A nanobody against a SAF domain-containing protein

The target was a SAF domain-containing protein from Actinoplanes lutulentus.

Target sequence: MVGVPVRLADPTALTLVRAGQRVDLLHPGDPGTAVASNALVLEVSGKGDPTTGGLLLALRPDEAERAVAAADQGFAILIRPG

Starting nanobody, numbered sequentially along the chain: QVQLVESGGGVVQAGGSLRLSCAASGSISNIKRVAWYRQAPGNVRRLVAAILLRSGDTNYEDSVRGRFTISRDNAENTVSLQMNSLKPEDTAIYYCNVWFFINGVIRPNDSWGQGTQVTVSS

The predicted pose of the binder on its target:
Amino acid sequence: MVGVPVRLADPTALTLVRAGQRVDLLHPGDPGTAVASNALVLEVSGKGDPTTGGLLLALRPDEAERAVAAADQGFAILIRPG
Amino acid sequence: QVQLVESGGGVVQAGGSLRLSCAASGSISNIKRVAWYRQAPGNVRRLVAAILLRSGDTNYEDSVRGRFTISRDNAENTVSLQMNSLKPEDTAIYYCNVWFFINGVIRPNDSWGQGTQVTVSS
């Protein structure tokens, strides 16, 4: 697993997610295509601050490469039911 | 820490070409991504092009796709941005930045170089 910081297109989602939850990371241009599935949220930072807020996710190496490829865009997430 | 030096900017007429270079030095270990950004006066810095060093996969801003090419020169440890068919809208300071792997995390470099000015006259 590799830690990857990601920024969200909709920063209000940061108020809905906590460390320890699982999320799907969705491609910024195609929300029907997952960049990563069932990723562990390691850290949530800057809640309520759209300029600095984000998630640190534990990703498989292949998922990490895809996330880094699109890193300058805001991602969407689906929060998995706990 | 990685220090970045951009070069190759200048003044060119519309339709012309320039080739930018990004040299990375310092504590370089396991760079994973190199990207070019640009900032026009009064605007935020925006992505232009990126390359993943392992796969060679590239990504471009829509307005430059087909005109700009990002490439790696392993022999000189540099990444270049070939800019063809330049337009006045391309006028900006161009910066490069890197993402690298350290302590289990792939993260962007915290600092920016001085950039290189590109000016396209009509």
């Amino acid at each position: 697993m590799v830690g990857v910081p990601v920024r969200l297109a909709d920063p209000t989602a940061l108020t809905l997610v906590r460390a320890g939850q699982r999320v799907d990371l969705l491609h910024p241009g195609d929300p029907g295509t997952a960049v990563a599935s069932n990723a562990l949220v390691l850290e949530v930072s800057g809640k309520g601050d759209p300029t600095t807020g984000g998630l640190l996710l534990a990703l498989r190496p292949d998922e990490a490469e895809r996330a880094v490829a699109a890193a300058d865009q805001g991602f969407a997430i689906l929060i998995r039911p706990g | 820490q990685v220090q970045l030096v951009e070069s190759g900017g200048g003044v060119v007429q519309a339709g012309g070409s320039l080739r930018l270079s990004c040299a990375a030095s310092g504590s370089i270990s396991n760079i994973k991504r190199v990207a070019w950004y640009r900032q026009a006066p009064g605007n935020v810095r925006r992505l232009v092009a990126a390359i993943l060093l392992r796969s060679g996969d590239t990504n471009y801003e829509d307005s430059v796709r087909g005109r700009f090419t990002i490439s790696r020169d392993n022999a000189e440890n540099t990444v270049s941005l070939q800019m063809n068919s330049l337009k006045p809208e391309d006028t900006a300071i161009y910066y490069c930045n890197v993402w690298f792997f350290i302590n289990g995390v792939i993260r962007p470099n915290d600092s920016w170089g001085q950039g290189t000015q590109v000016t396209v006259s009509s």

All structures and outcomes below are computed predictions, and none has been tested by experiment.

Step 1. The mutation was Arg33Leu, in the binder's CDR1. Arg33 formed a salt bridge with target Asp72, lay against the helical target residue Val68 and hydrogen-bonded to its backbone. The variant was likely a far poorer binder than the starting design, which remained the incumbent. No reliable complex emerged. Leucine offers a hydrophobic surface but no charge or side-chain hydrogen-bond donor, so the loss of the polar contacts was the probable cause.

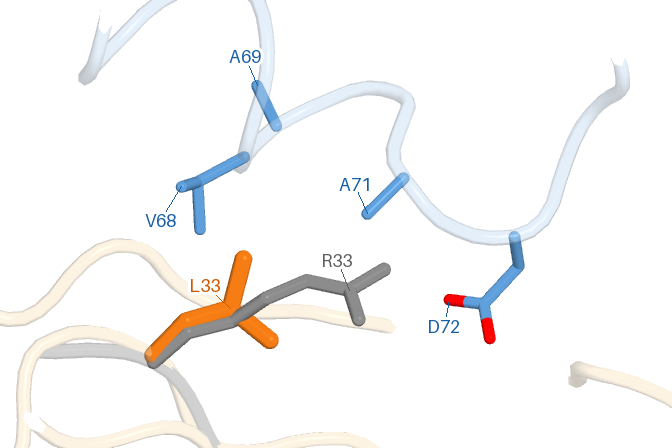
Arg33Leu overlaid on the earlier pose near target Val68 and Asp72, with the old side chain gray, the new one orange and target residues blue. Here and below, any dashes link polar atoms that lie close in one sampled model; some don't hold up in repeat predictions, and the text doesn't count them.

Step 2. Arg33Leu was paired with Leu52Ser in CDR2. Arg33 engaged target Val68 and Asp72, while Leu52 rested on target Ala69. In this variant, the predicted interaction with the target was greatly weakened, and the incumbent stayed. The binder again had no dependable placement. Serine would cover less of Ala69, but Arg33Leu alone had been enough for such a result, so the effect of Leu52Ser could not be read.

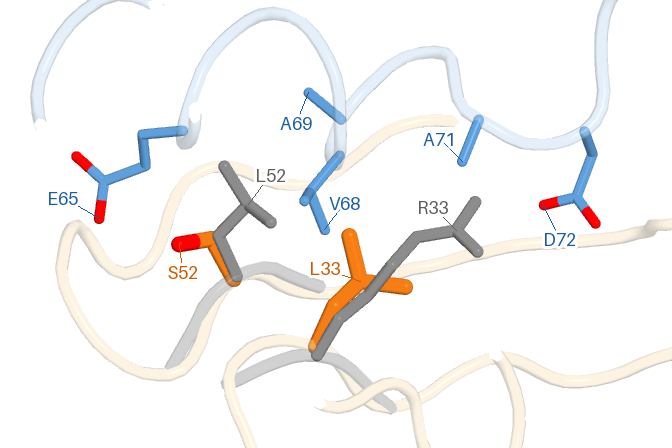
Arg33Leu and Leu52Ser overlaid on the earlier pose, with target Glu65, Val68, Ala69 and Asp72.

Step 3. Arg33Lys was combined with Gly104Arg in CDR3. Arg33 bridged to target Asp72 and held Val68, and Gly104 made a backbone-to-backbone hydrogen bond with target Gly3, in a strand. Predicted binding moved upward, and the double mutant became the incumbent. Lys33 reproduced the arginine's contacts, as suits another long, positive side chain. Arg104 kept the bond to Gly3 and added one to the backbone of target Met1, while binder Trp99 lost touch with target Pro5. The Met1 bond may have helped, but neither mutation was tested alone.

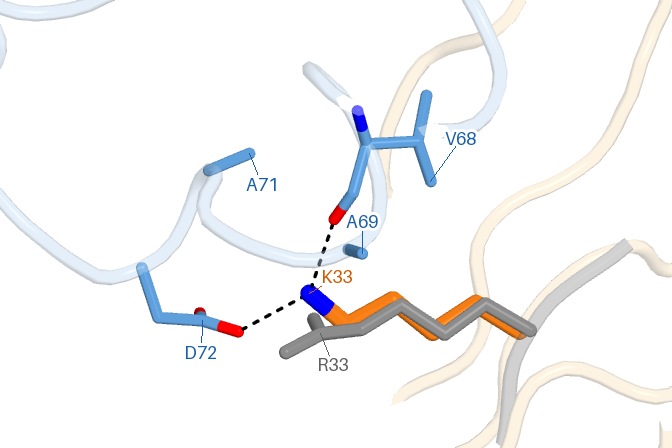
Arg33Lys beside target Val68, Ala69, Ala71 and Asp72.

Step 4. Arg107Trp changed a CDR3 residue that lay against target Pro5. Under this mutation, modelled binding was better, and Trp107 was carried forward. The tryptophan touched the same proline, so the gain came without a new partner. Aromatic rings often stack well on proline, and the broad, rigid indole probably made a better surface for it than the flexible, charged arginine.

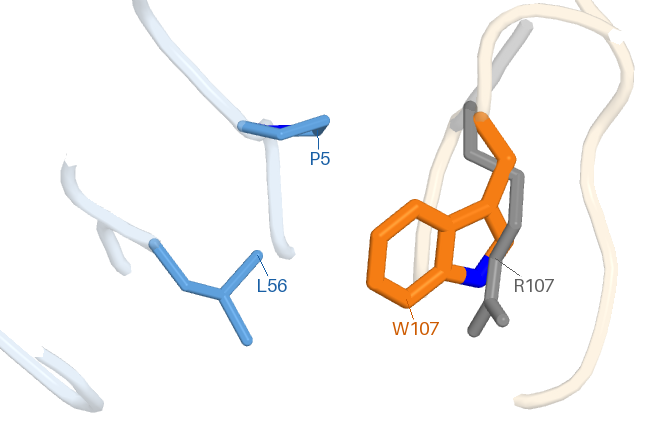
Arg107Trp with target Pro5 and Leu56.

Step 5. Leu53Ser altered a CDR2 residue that had no persistent contact with the target. With this mutation, the predicted association seemed to hold, and the incumbent was retained. Ser53 made no lasting contact either. Exchanging a hydrophobic side chain for a small polar one presumably mattered little because the position lay outside the interface.

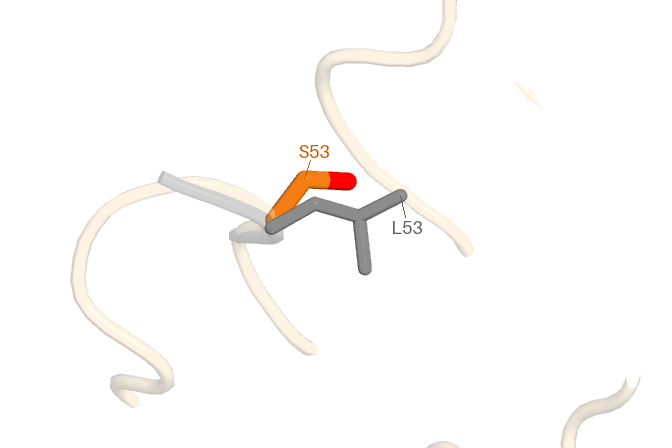
Leu53Ser, with no target residue close enough to be drawn.

Step 6. Ser55Lys in CDR2 came with Phe101Leu in CDR3. Ser55 only grazed target Glu65, and Phe101 leaned on target Val2. The prediction was severely impaired binding, and both mutations were dropped. The model settled on no clear arrangement, so there was no evidence that Lys55 paired with the nearby glutamate. The smaller leucine may have covered Val2 less well, or the lysine may have crowded its surroundings, but the two effects could not be separated.

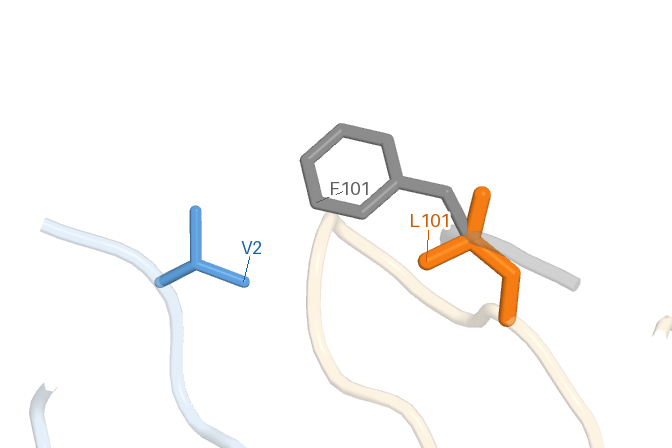
Phe101Leu next to target Val2.

Step 7. Lys33Asp replaced the binder residue that paired with target Asp72 and bonded to the Val68 backbone. The variant was likely a much poorer binder than the incumbent and was set aside. It could not be placed with confidence. Aspartate would bring a negative charge toward Asp72 and has no side-chain donor for the Val68 carbonyl. As with leucine, the missing positive group was a plausible cause, here perhaps compounded by repulsion.

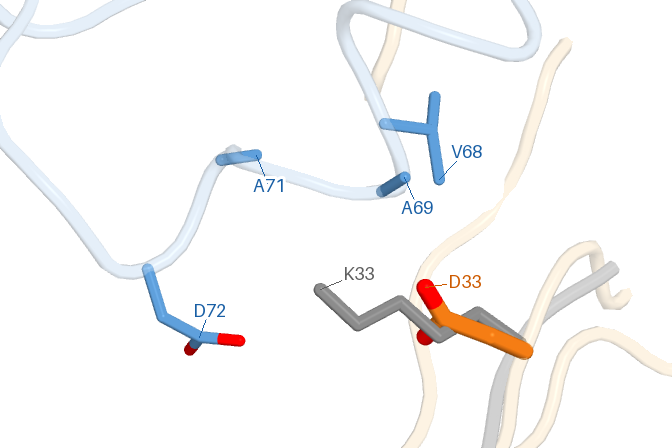
Lys33Asp overlaid on the earlier pose, near target Val68 and Asp72.

Step 8. The mutation was Ile106His, in CDR3. The Ile106 side chain packed against target Val2 and Val68, spanning strand and helix, while its backbone hydrogen-bonded to that of target Gly3. In the variant, the computed interaction was greatly weakened, and Ile106 stayed. His106 preserved the Gly3 bond and the Val68 contact but touched target Val4 in place of Val2, and binder Trp99 regained Pro5. A flat, polar imidazole probably suited this valine-lined site less well than a branched hydrocarbon, even with the backbone pairing intact.

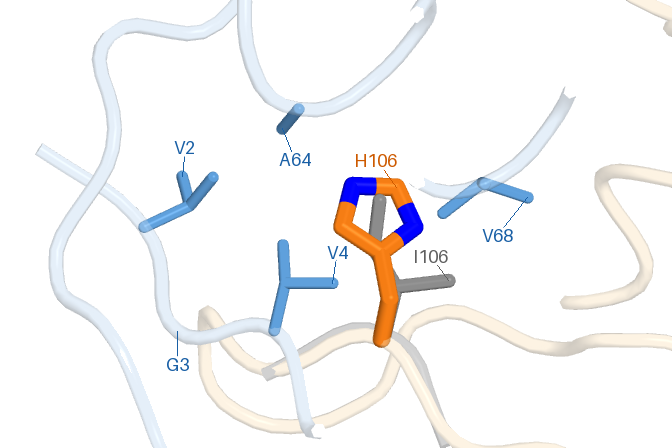
Ile106His among target Val2, Gly3, Val4, Ala64 and Val68.

Step 9. Lys32Arg changed a CDR1 residue with no steady hold on the target. The direction of predicted binding was upward, and this variant took over as the incumbent. Arg32 formed a salt bridge with Glu65 on the target helix. Since the charge was unchanged, the benefit probably came from geometry: arginine reaches slightly farther than lysine, and its guanidinium group offers more ways to meet a carboxylate.

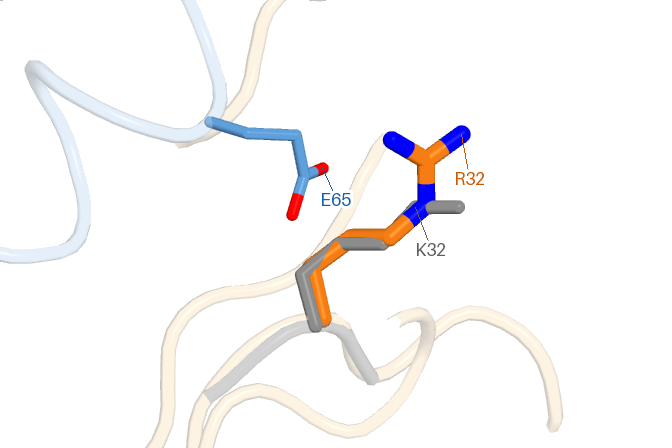
Lys32Arg with target Glu65.

Step 10. Trp99Asn replaced a CDR3 residue that covered target Val68 and Ala71. Under this mutation, binding was predicted to be far worse, and the incumbent stood. No well-defined complex was obtained. Asparagine is much smaller and more polar than tryptophan and likely left this nonpolar patch poorly covered.

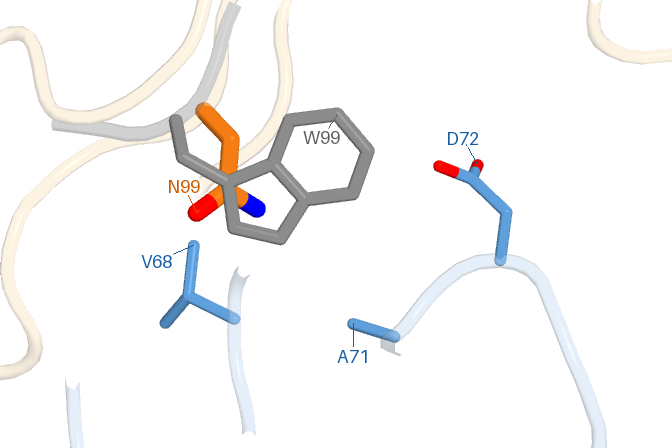
Trp99Asn overlaid on the earlier pose, with target Val68, Ala71 and Asp72.

Step 11. Lys33Gly removed the binder side chain that engaged target Val68 and Asp72. The modelled association seemed to deteriorate sharply, so Lys33 was kept. The binder's position was left uncertain. Glycine brings neither bulk nor an opposing charge, which suggested that losing the lysine's contacts was damaging in itself, although added loop flexibility may also have contributed.

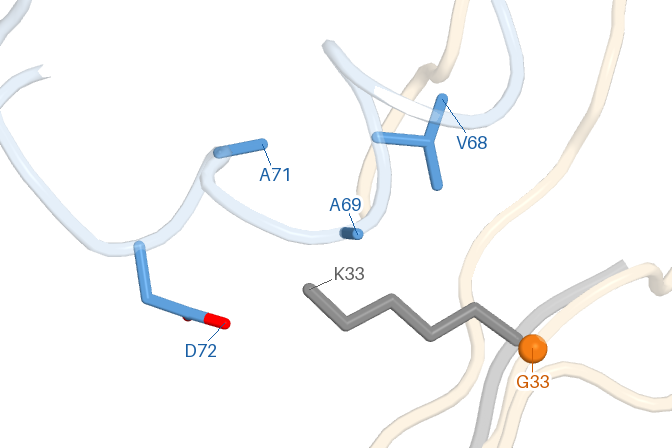
Lys33Gly overlaid on the earlier pose, beside target Val68 and Asp72.

Step 12. Lys33Gln was paired with Val105Glu in CDR3. Lys33 held target Val68 and Asp72, and Val105 sat against target Gly3. The model indicated strongly impaired binding, and neither mutation was adopted. There was no trustworthy pose to inspect. Glutamine can donate a hydrogen bond but cannot form a salt bridge, which fitted the earlier results at position 33. However, Val105Glu also put a charge where a nonpolar side chain had met the target strand, and either change could have been responsible.

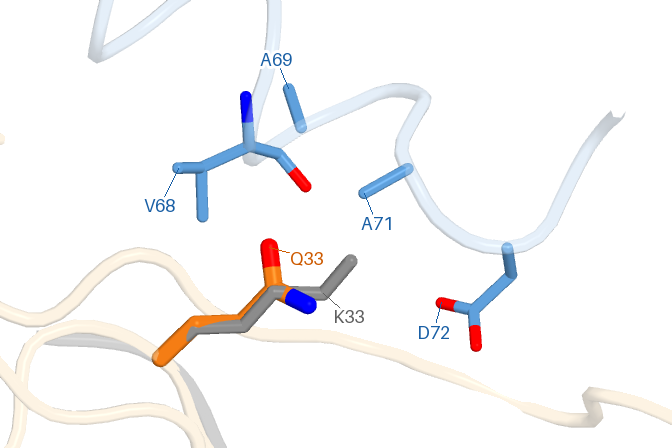
Lys33Gln overlaid on the earlier pose, with target Val68, Ala69, Ala71 and Asp72.

Step 13. Asn59Leu in CDR2 accompanied Val105Leu. Asn59 had no regular target partner, whereas Val105 touched target Gly3. The variant was likely a far poorer binder than the incumbent, which remained in place. Its docking was unresolved. Leucine lacks the beta branching that makes valine suit an extended backbone, so it may have disturbed the pairing of CDR3 with the target strand. An indirect effect of Asn59Leu could not be excluded.

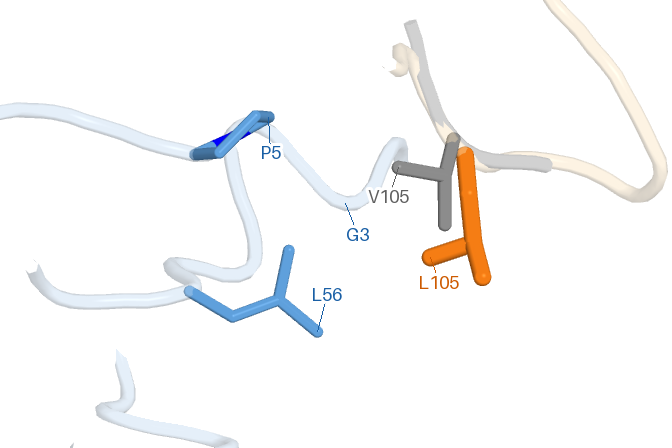
Val105Leu near target Gly3, Pro5 and Leu56.

Step 14. Arg104Glu and Ile106Leu were made together in CDR3. Both original residues bonded to the backbone of target Gly3; Arg104 also bonded to the Met1 backbone, and Ile106 contacted Val2 and Val68. The predicted interaction was greatly weakened, and the pair was discarded. No convincing binding mode was found. The charge reversal may have cost the Met1 bond, and leucine may have fitted the valines differently despite being as large as isoleucine. Their separate contributions remained unknown.

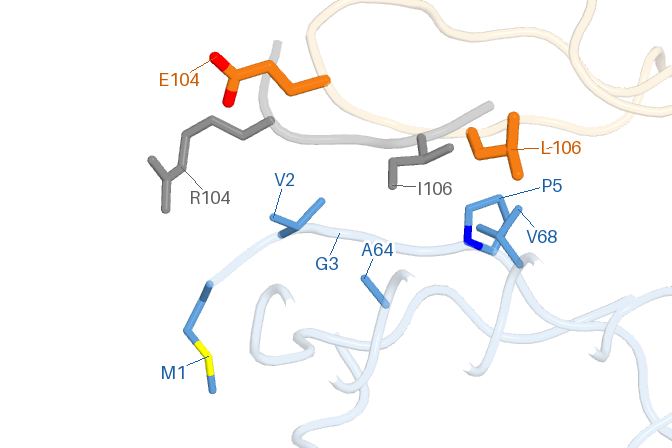
Ile106Leu and Arg104Glu with target Met1, Val2, Gly3 and Val68.

Step 15. Leu52Phe in CDR2 was combined with Arg104Phe in CDR3. Leu52 contacted target Ala69, and Arg104 hydrogen-bonded to target Met1 and Gly3. Computed binding moved steeply downward, leaving the incumbent unchanged. The complex was too uncertain to assign contacts. A phenyl ring might have been too bulky against the helix at position 52, and at 104 it offered no side-chain donor, but the loss could not be pinned on either.

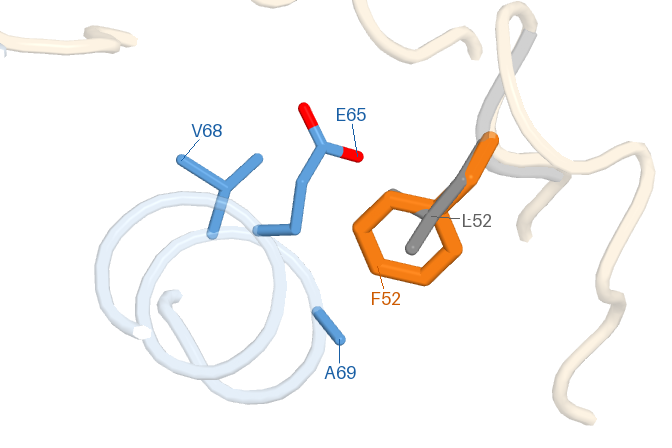
Leu52Phe overlaid on the earlier pose, near target Glu65, Val68 and Ala69.

Step 16. Ile106Glu changed the binder residue that lay against target Val2 and Val68 and paired with Gly3. Under this mutation, expected binding was much worse, and the isoleucine was retained. The model gave no reliable placement. Burying a carboxylate among valines is costly, and together with Ile106His the result suggested that this site favored a nonpolar side chain.

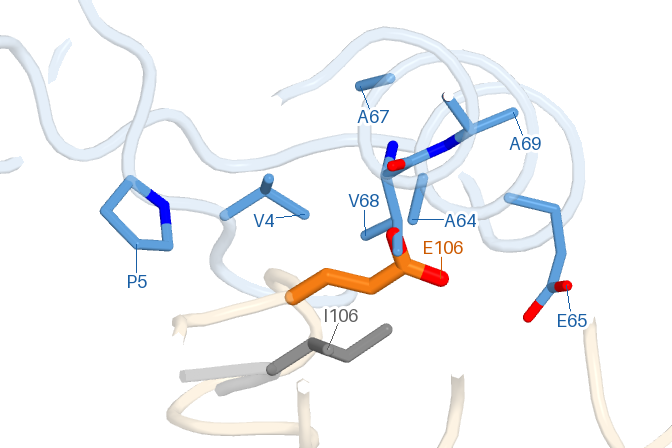
Ile106Glu overlaid on the earlier pose, with target Val4, Ala64, Glu65 and Val68.

Step 17. Trp107Lys replaced the CDR3 ring that rested on target Pro5. With this mutation, the predicted association seemed to deteriorate, though less severely than in step 16, and Trp107 stayed. Lys107 still reached Pro5, and binder Phe101 picked up a contact with target Val2 that the incumbent lacked. Lysine and arginine had now both touched the proline and both fared worse than tryptophan, supporting the inference that an aromatic face suited it better than a flexible, charged chain.

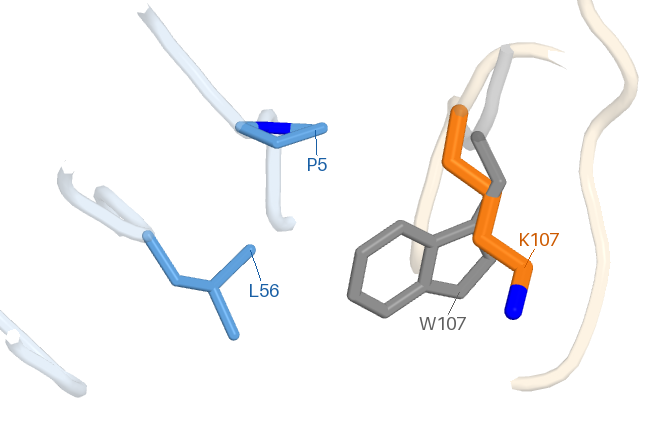
Trp107Lys with target Pro5 and Leu56.

The best design overall was the incumbent from step 9, carrying Lys32Arg, Arg33Lys, Gly104Arg and Arg107Trp. It was predicted to bind far better than the starting nanobody, with a confidently modelled interface.

Final sequence: QVQLVESGGGVVQAGGSLRLSCAASGSISNIRKVAWYRQAPGNVRRLVAAILLRSGDTNYEDSVRGRFTISRDNAENTVSLQMNSLKPEDTAIYYCNVWFFINRVIWPNDSWGQGTQVTVSS

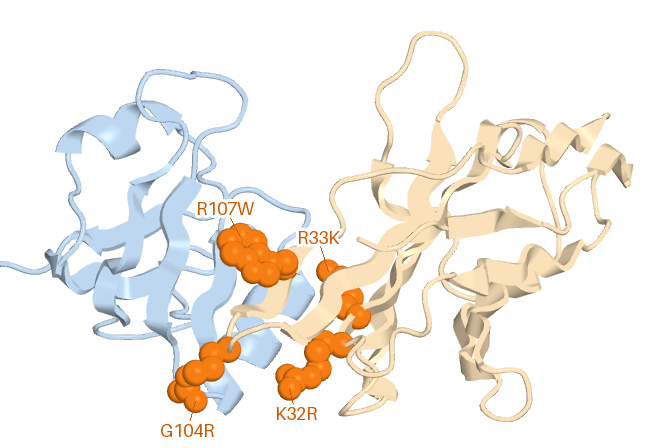
The whole final complex, with the target pale blue, the binder pale orange and the side chains that differ from the start as orange spheres.

On the target's helix and the adjoining loop, the predictions favored positive charges flanking a hydrophobic contact. Binder position 33 needed a long basic side chain, lysine or arginine, to reach target Asp72 and the Val68 backbone, and position 32 did better with arginine, which reached target Glu65. Binder Trp99 supplied a large nonpolar surface over target Val68 and Ala71. Binder Leu52 on target Ala69, and framework Tyr37 and Leu47 at target Asp72, completed this side, though none was tested alone.

Along the target's N-terminal strand, the predictions favored a CDR3 that paired with the Gly3 backbone through positions 104 and 106, with isoleucine at 106 against target Val2 and Val68 and tryptophan at 107 on target Pro5. Binder Arg104, bonded to target Met1, and Val105, against target Gly3, belonged to the best design, but the evidence for them came only from paired mutations. The changes to avoid, on these predictions, were removing the positive charge at 33, putting a small polar residue at 99, introducing a polar or charged one at 106, and exchanging the ring at 107 for a basic chain.